# Designing a nanobody against a halobacterial transcription factor

The target is a transcription factor from Halobacteria.

Target sequence: MPESVEVVNVVGSGNLGRELDLDAVLQDIAGNSSIDSVDRTSQGITVRFSGETGTISLYRSGKYTIMGSDSVEGLHRTNETFLEILIEYGIIDGKNGYSVSVTNYVYSVDLDRDINITQLDIWLGEEAEYEPEQFPYIVYHPSDIDCTMTISASGKCVINTSVGEEAVNRVISKLKQQLDELQMQE

Starting nanobody, numbered sequentially rather than by an antibody scheme: QVQLQESGGGLVQPGGSLRLSCAASGRTFPFYAMSWFRQAPGKEREFVAVAFSGSDIAFYADSVQGRFTVSRDDAKNTVYLQMNSLKPEDTAVYYCAIRQYGYRRSGDIYWGQGTQVTVSS

Structure prediction before any mutation:
């Protein structure tokens, strides 16, 4: 049976390519009907939208991040909404030249088995960290890709990676093979 | 250097609710796990709950499952613990802790100073 691998969060970034007066931007856009809230933070402004999961952090440099999108499509939809609002208030002239790129994927994975965390930690060696006095899970850094995986005793895992689902599936397959070998040795 | 500031503890009657907050500053890694632990007098510190950056995924100790909910605001680097249906055995000092991650390595673990929760009639 295929493993239960699900994208649960996507983080992206974009750049408006110019410095902004963040207080002026906040004053301009805060009343827009598509915006739920705009908050000033120490580093920038945070923009939340009605009916969308993505949240914008916009910085004085014109750089921004979109956090909390549940899919790549959602990331791009939030970016489109954001850019359309900026056009409405004359902050930018058009959407051309502004794209968002994914910087992190979060996957939820269920290995569908209970894990002997102590035994797995030993098997994974230097690629794994387990601090049972502080956290009830392994932190696993596979050496061949940009990936961090947390593994709980219940077999539920959270994966952060800059690469797509293909690479994640390879890591999961390798891990499941190792787990099968450990169980055969019991 | 990460600094953690807990708040929201206090005295509450059995069956009541409290909401704890833990705000982090000084993070340098792209990802984090923020956890709640508790320690009652004369007992070992025990895990309560953990939240992960960039997701709604959370894990809970069996003793609090269904009564406690962890949430986070990644833009504010803050984690919340909503404690409902409180019992006298929930009385403890509650600590938040953060462990940061990049793709290739983890950072150090940092602890807050704790906030007292007392559940008594």
């Amino acid at each position: 049976m295929p493993e239960s691998v699900e994208v649960v969060n996507v983080v992206g970034s974009g750049n408006l390519g110019r410095e902004l007066d963040l207080d002026a931007v906040l004053q301009d856009i805060a009343g827009n009907s598509s915006i739920d809230s705009v908050d000033r933070t120490s580093q920038g402004i945070t923009v939340r939208f009605s009916g969308e999961t993505g949240t914008i952090s916009l910085y004085r440099s014109g750089k921004y991040t979109i956090m909390g999108s549940d899919s790549v499509e959602g990331l791009h939809r939030t970016n489109e909404t954001f850019l359309e609002i900026l056009i409405e208030y004359g902050i930018i002239d058009g959407k051309n030249g502004y794209s968002v790129s994914v910087t992190n994927y979060v996957y939820s994975v269920d290995l569908d088995r209970d894990i002997n965390i102590t035994q797995l930690d030993i098997w994974l060696g230097e690629e794994a960290e387990y601090e049972p006095e502080q956290f009830p899970y392994i932190v696993y850094h596979p050496s061949d890709i940009d990936c961090t995986m947390t593994i709980s005793a219940s077999g539920k895992c959270v994966i952060n990676t800059s690469v797509g689902e293909e690479a994640v599936n390879r890591v999961i397959s390798k891990l499941k093979q190792q787990l099968d070998e450990l169980q055969m040795q019991e | 250097q990460v600094q953690l500031q807990e708040s929201g503890g206090g005295l509450v009657q059995p069956g009541g609710s409290l909401r704890l907050s833990c705000a982090a500053s000084g993070r340098t890694f792209p990802f984090y796990a923020m956890s709640w632990f508790r320690q009652a007098p004369g007992k070992e510190r025990e895990f309560v709950a953990v939240a992960f950056s960039g997701s709604d995924i959370a894990f809970y100790a069996d003793s609090v499952q269904g009564r406690f909910t962890v949430s986070r605001d990644d833009a504010k680097n803050t984690v919340y613990l909503q404690m409902n249906s409180l019992k006298p055995e929930d009385t403890a000092v509650y600590y938040c802790a953060i462990r940061q991650y990049g793709y290739r390595r983890s950072g150090d673990i940092y602890w807050g100073q704790g906030t007292q929760v007392t559940v008594s009639s």

All structures and outcomes here are computed predictions, and none has been checked by experiment.

## Round 1: F52L + R99G

In the starting binder, Phe52 of CDR2 rests against target Tyr137, Thr150 and Val158, while Arg99 of CDR3 forms a salt bridge with target Glu129 and leans on Phe135. With both shortened, predicted binding is reduced, so the starting design remains the parent, the best design so far.

Leu52 reaches only Val158, Gly99 holds nothing steadily, and the binder shifts on the target. Lost packing and the missing charge pair are both plausible causes.

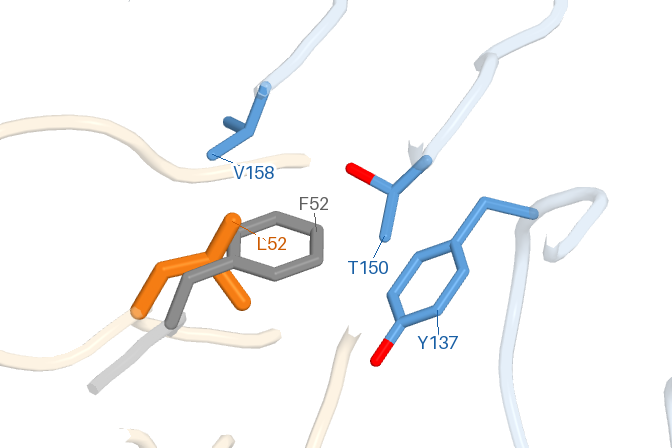
F52L, with the old side chain in gray, the new one in orange, and target Tyr137, Thr150 and Val158 in blue. In every panel, a dashed line is a polar contact in that particular model; the text counts only contacts that most of the models share.

## Round 2: F31Y + R99Y + G102E

Binder Phe31, in CDR1, lies on target Asn104 and Asn160. In CDR3, Arg99 pairs with target Glu129, and the Gly102 backbone hydrogen-bonds to target Thr148. The variant comes out behind in the prediction.

Tyr31 keeps only Asn104. Tyr99 hydrogen-bonds to Glu129 and meets target Phe135 and Val139, while Glu102 loses the backbone bond. A glutamate may fit poorly where glycine let the loop approach closely, though its effect is not isolated.

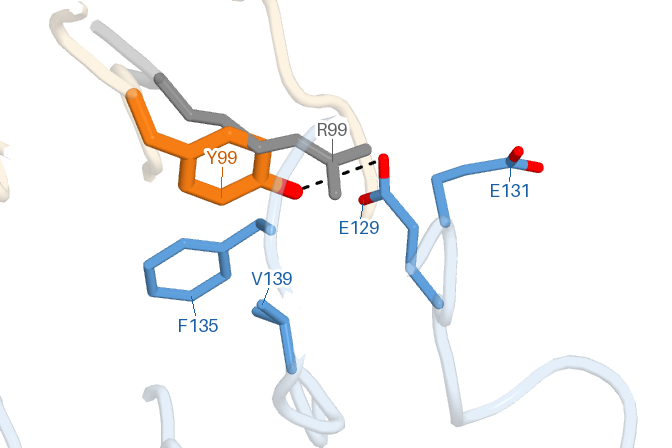
R99Y beside target Glu129, Glu131, Phe135 and Val139.

## Round 3: Y101K + G102A + R104L

These mutations all fall in CDR3, where Tyr101 and Gly102 contact target Thr148, and Arg104 pairs with target Asp146 and bonds to the backbone of Ser143 and Ile145. Computed binding goes down.

The binder moves, leaving Lys101 without a steady partner and Ala102 and Leu104 only grazing the surface. The loop has probably lost the polar anchors that positioned it.

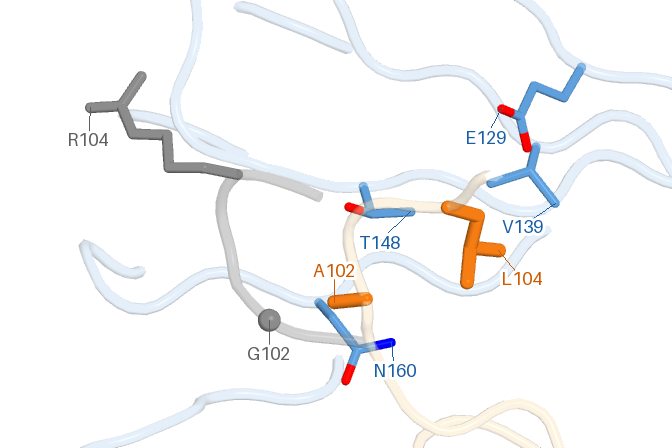
R104L and G102A near target Glu129, Val139, Thr148 and Asn160, with the old binder laid onto the new pose.

## Round 4: G54P

Gly54, in the binder's CDR2, just brushes target Asn9 and Val106. With proline there, predicted binding is essentially unchanged, and the parent is kept.

The ring settles against target Asn9, Val11 and Val106, but binder Phe52 leaves target Tyr137 and binder Phe59 leaves target Ser152. The gains and losses may simply cancel.

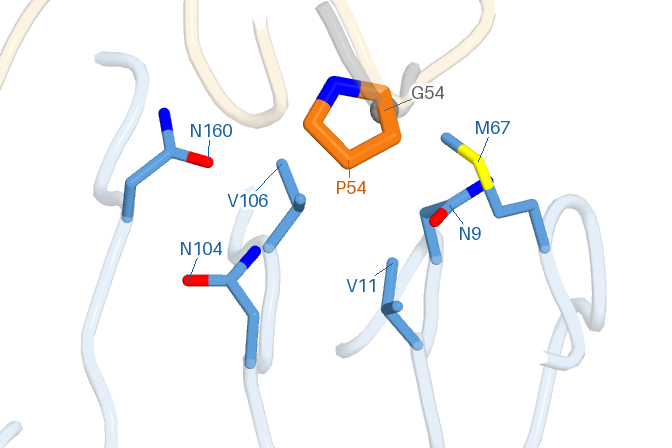
G54P with target residues including Asn9, Val11 and Val106.

## Round 5: R99N + R105P

Binder Arg99 engages target Glu129 and Phe135, whereas Arg105, further along CDR3, only skims target His141. This pair is inferior by the score.

Asn99 makes no lasting contact, and Pro105 lies against target Glu131 and Phe135 in a shifted pose. Binder Tyr101 and Gly102 both lose contacts with target Thr148, suggesting that the shorter side chain, the rigid proline or both displace the loop.

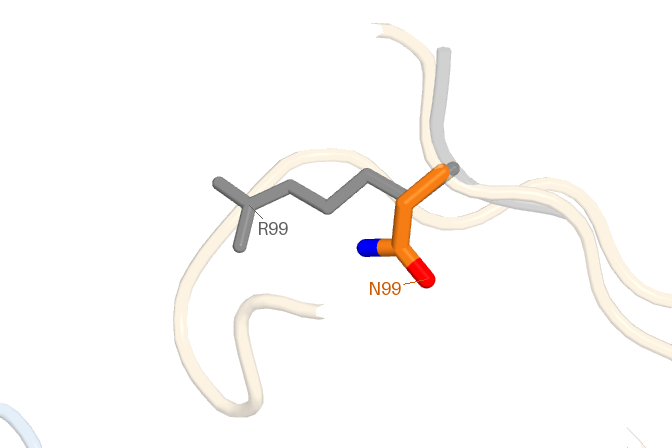
R99N, with the old binder laid onto the new pose and no target residue near enough to draw.

## Round 6: G54T + Y101L

Binder Gly54 sits loosely by target Asn9 and Val106, and binder Tyr101 rests on target Thr148. The result is a predicted gain, and this design becomes the parent.

Thr54 hardly engages Asn9, but Leu101 now touches target Val139 as well as Thr148. Binder Phe47 and Phe59 pick up target Tyr137, and binder Phe52 trades it for target Phe135. Leucine may suit the small, branched residues of these strands better than tyrosine does, although the credit belongs to the pair.

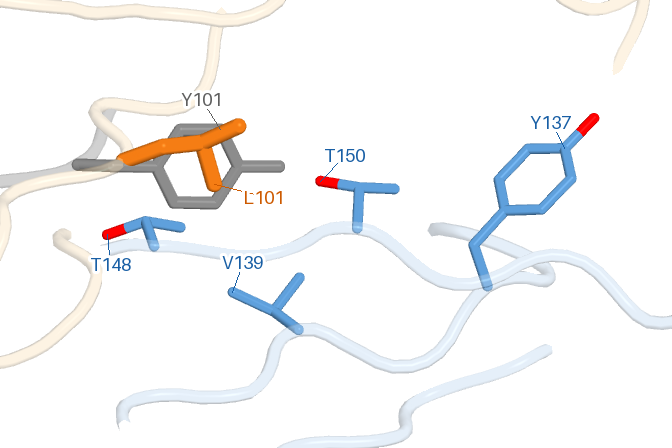
Y101L among target Tyr137, Val139, Thr148 and Thr150.

## Round 7: F31I + R104G

In the new parent, Phe31 touches target Asn160, and Arg104 holds target Asp146 and the Ser143 backbone. Predicted binding is reduced.

Ile31 still reaches Asn160, but Gly104 offers only a backbone hydrogen bond to target His141. The lost salt bridge is the likelier cause, in keeping with round 3, though neither round changes Arg104 alone.

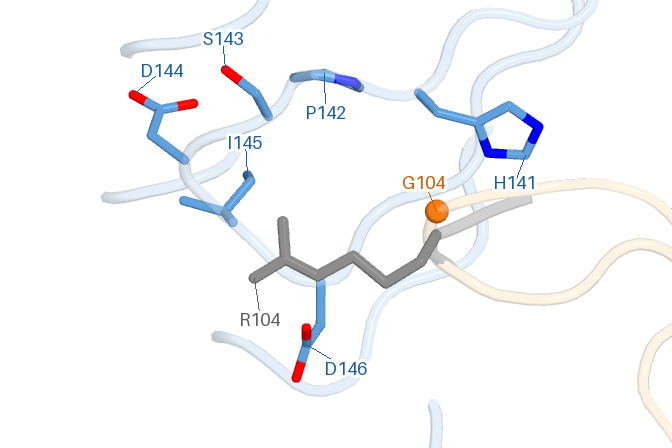
R104G beside the target stretch from His141 to Asp146.

## Round 8: Y103D

Binder Tyr103, in CDR3, lies across target Asp146, Cys147, Asn160, Thr161 and Ser162, and hydrogen-bonds to Asn104. This single mutation brings a large predicted loss.

Asp103 is left with a backbone bond to target Thr148, and neighbouring binder Leu101 loses its packing too. Aspartate is probably too short to fill the site, and it puts a negative charge near the target's Asp146.

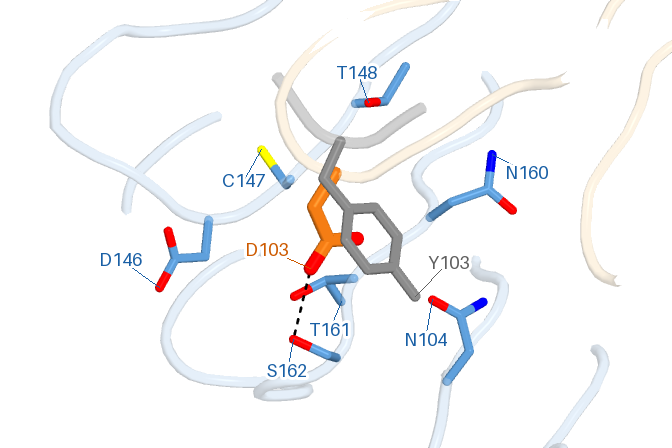
Y103D with target residues including Asp146, Cys147, Thr148 and Asn160.

## Round 9: F59Y + Y103Q

Binder Phe59, in CDR2, covers target Tyr137, Lys156, Cys157 and Val158, while binder Tyr103 occupies the site between target Asp146 and Ser162. The design is inferior to its parent by the score.

Tyr59 retains only Tyr137 and Lys156. Gln103 preserves much of the tyrosine's packing but not its bond to target Asn104. A longer, neutral side chain may explain why the drop is milder than with aspartate, and the new hydroxyl at 59 could carry its own cost.

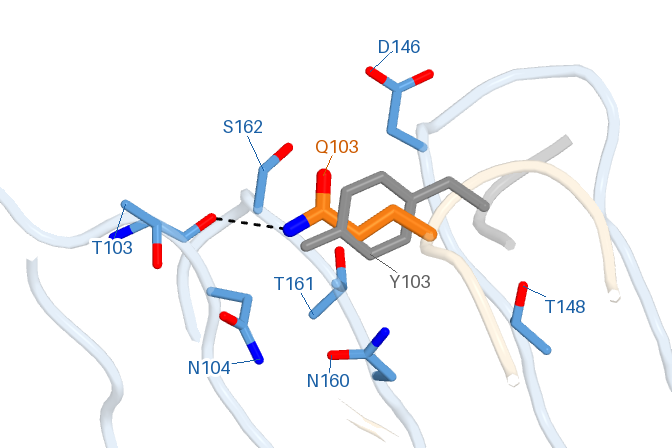
Y103Q with target residues including Asn104, Asp146, Asn160 and Ser162.

## Round 10: F31H

Binder Phe31 presents a nonpolar ring to the amide of target Asn160. With histidine, computed binding goes up, and the mutation is carried forward.

His31 packs against target Asn104 and hydrogen-bonds to it, and binder Thr54 gains a bond to target Asn9. Histidine keeps a flat ring while adding polar nitrogens, which plausibly suits this asparagine-lined patch.

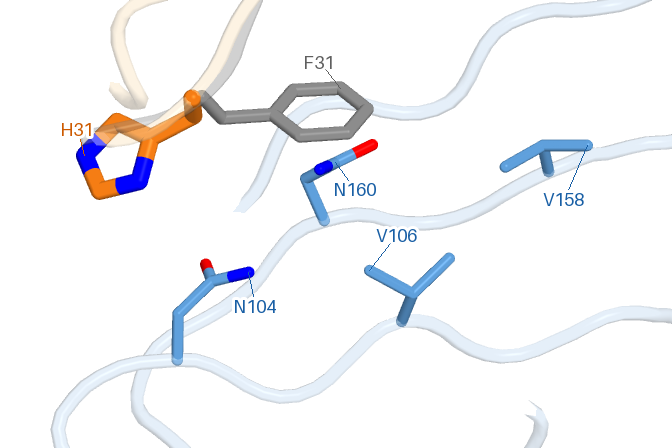
F31H beside target Asn104, Val106, Val158 and Asn160.

## Round 11: F52Y + L101Y + I109S

Binder Phe52 sits on target Phe135, Thr150 and Val158. In CDR3, Leu101 contacts target Thr148 and Ile109 grazes target Gln134. The variant falls far behind in the prediction.

Tyr52 keeps its packing and adds a hydrogen bond to Thr150, Tyr101 still meets Thr148, and Ser109 bonds to Gln134. Some packing by binder Val50, Ser53 and Ser55 disappears, but the contacts do not explain so large a drop.

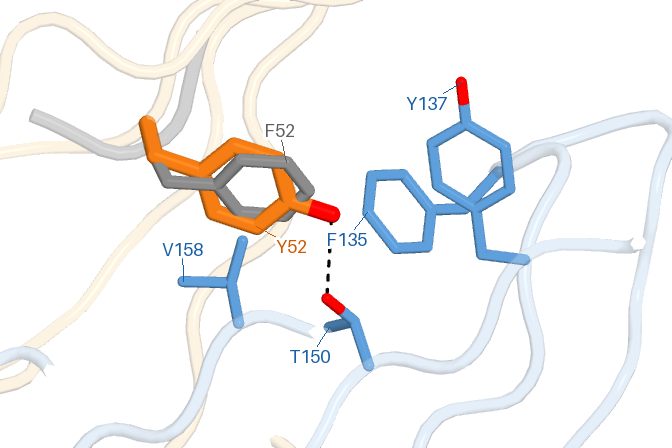
F52Y among target Phe135, Tyr137, Thr150 and Val158.

## Round 12: I57V + R99L + Y103I

Binder Ile57, in CDR2, touches target Val8 and Ser108. In CDR3, Arg99 pairs with target Glu129, and Tyr103 spans target Asp146, Cys147 and Asn160 through Ser162. Predicted binding is improved, and all three mutations pass into the parent.

Val57 keeps the same partners, and Leu99 exchanges the salt bridge for contact with target Phe135. Ile103 retains Asp146, Cys147 and a backbone bond to target His141, while binder His31 now reaches Asn160 and Thr161. Histidine may be taking over surface that the tyrosine vacates, with leucine supplying a nonpolar partner for Phe135. No single mutation can be credited, but neither Arg99 nor Tyr103 is indispensable.

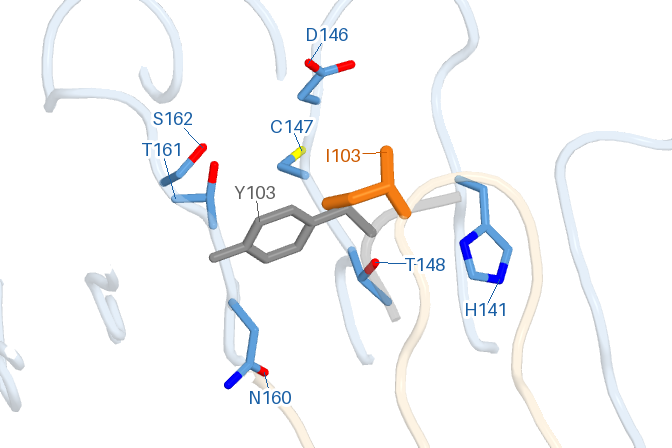
Y103I with target residues including His141, Asp146, Cys147 and Asn160.

## Round 13: F52K + S53T + F59I

In the binder's CDR2, Phe52 lies on target Phe135, Thr150 and Val158, Ser53 on target Asn9 and Val106, and Phe59 on target Tyr137, Ser152 and Lys156 through Val158. Computed binding goes down sharply.

The binder can no longer be placed reliably, so no new contacts can be read. Removing both rings and bringing a charge to a largely nonpolar patch probably undermines the interface.

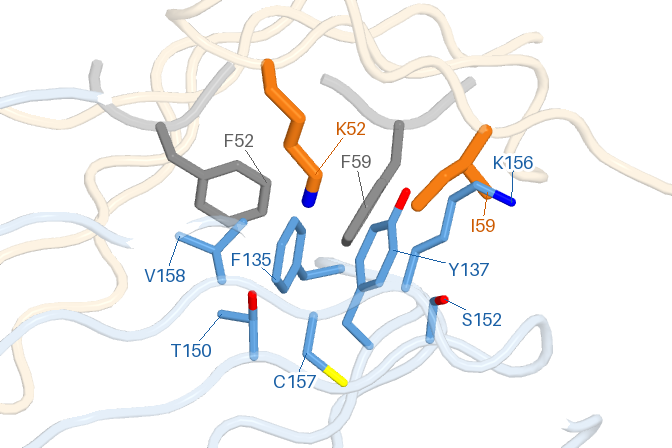
F59I and F52K with target residues including Phe135, Tyr137, Lys156 and Val158.

## Round 14: H31F + L101Y

Both mutations restore starting residues. Binder His31 contacts target Asn104 and hydrogen-bonds to Asn160 and the Thr161 backbone, and binder Leu101 rests on target Val139. The reversion is a predicted loss.

Neither Phe31 nor Tyr101 finds a stable contact. Phenylalanine cannot make the histidine's hydrogen bonds, which agrees with round 10, while the tyrosine's share remains uncertain.

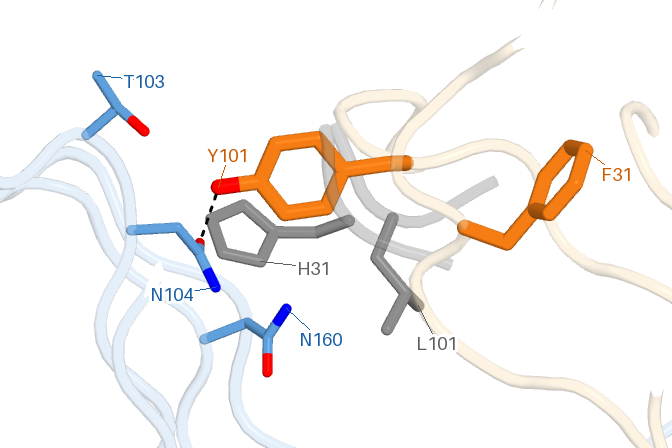
H31F and L101Y with target Thr103, Asn104 and Asn160, the old binder laid onto the new pose.

## Round 15: H31S + I109K

Binder His31 spans target Asn104, Asn160 and Thr161, and binder Ile109 leans on target Gln134. By the score, the variant is far inferior.

Ser31 hydrogen-bonds to both asparagines but loses Thr161, and Lys109 keeps Gln134 while adding a salt bridge to target Glu131. These contacts look reasonable and leave the size of the loss unexplained. The missing ring and some lost CDR2 packing may contribute.

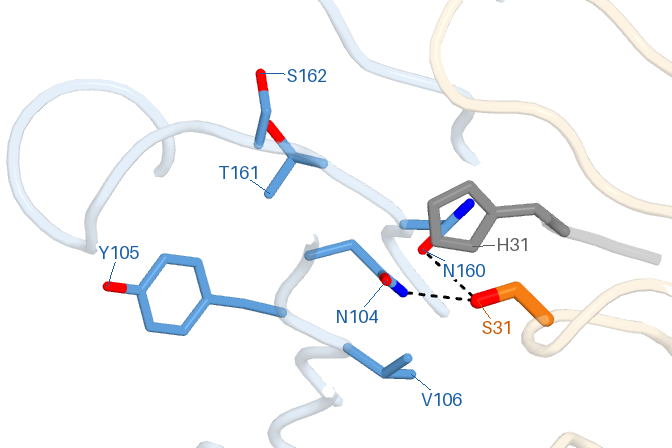
H31S with target residues including Asn104, Asn160 and Thr161.

## Round 16: V50A + V57A + L99V

Binder Val50, in CDR2, and Leu99 both press on target Phe135, and binder Val57 meets target Val8 and Ser108. Trimming all three greatly reduces predicted binding.

The prediction offers no trustworthy arrangement of the complex. The new residues are still nonpolar, so the likely problem is that they are too small to reach their partners.

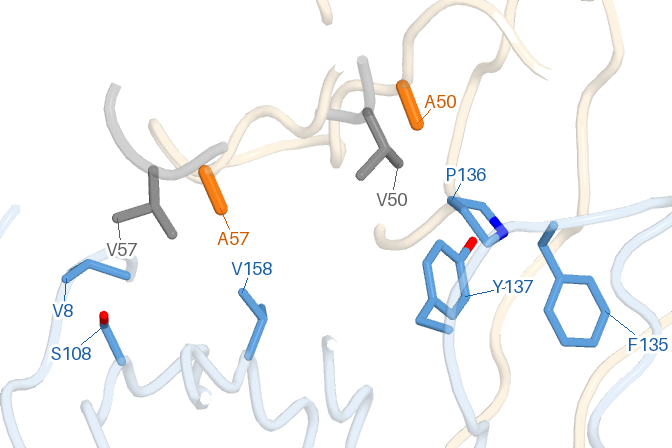
V57A and V50A with target residues including Val8, Ser108 and Phe135.

## Round 17: F52K

Here binder Phe52, which covers target Phe135, Thr150 and Val158, changes alone. The design comes out far behind its parent in the prediction.

Again the binder's position is too uncertain to assign contacts. Lysine at 52 is thus enough to produce a loss like that of round 13, presumably because it removes aromatic packing and would bury an unpaired charge.

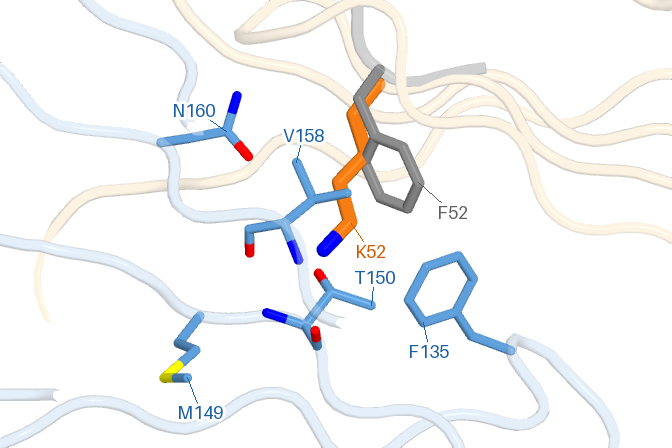
F52K laid onto the earlier design's pose, near target residues including Phe135, Thr150 and Val158.

## Round 18: R105E

Binder Arg105 makes only glancing contact with target Glu129 and His141. When its charge is reversed, computed binding goes down, and the parent stands.

Glu105 has no steady partner, and binder His31 and Ala33 lose their contacts with target Asn160 and Phe135, respectively. Repulsion from Glu129 is a reasonable explanation, since charges interact without close packing.

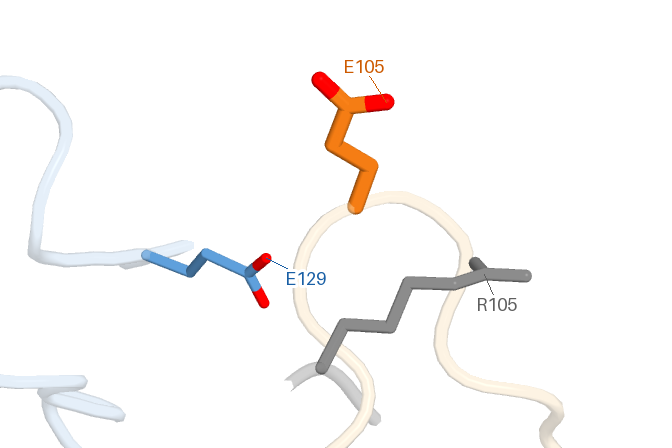
R105E near target Glu129, with the old binder laid onto the new pose.

## The final design and what this target wants

The best design is that of round 12, which carries F31H + G54T + I57V + R99L + Y101L + Y103I. It is far superior to the start by the score, and its interface is predicted with confidence.

Final sequence: QVQLQESGGGLVQPGGSLRLSCAASGRTFPHYAMSWFRQAPGKEREFVAVAFSTSDVAFYADSVQGRFTVSRDDAKNTVYLQMNSLKPEDTAVYYCAILQLGIRRSGDIYWGQGTQVTVSS

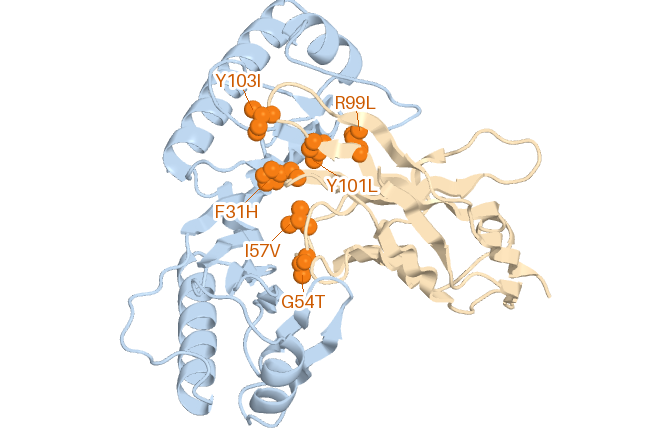
The final complex, with the target in pale blue, the binder in pale orange, and side chains that differ from the start as orange spheres.

The predictions favor a well-filled nonpolar surface over target Phe135, Tyr137 and Val158. Binder Phe52 is its best-supported member, joined by the rings of Phe47 and Phe59 and the aliphatic side chains of Val50 and Leu99. Nearby, binder Val57 covers target Val8 and Ser108, and binder Leu101 covers target Val139, though both choices are tested only in combinations.

Against target Asn104, Asn160 and Thr161, the predictions favor a ring that can hydrogen-bond, as binder His31 does. In CDR3 they favor Gly102, whose backbone bonds to target His141 and Thr148, and a bulky, uncharged residue at 103. They also favor keeping binder Arg105 and probably Arg104, on a loop that faces the acidic target residues Glu129 and Asp146.

The clearest things to avoid in the binder are lysine at 52, aspartate at 103 and glutamate at 105, each a predicted loss by itself. Shrinking 50, 57 and 99 together is also disfavored, and polar replacements for Ile109 are suspect, though never isolated. Added hydrogen bonds or salt bridges do not guarantee a predicted gain, and the safer course in these models is to preserve the nonpolar packing first.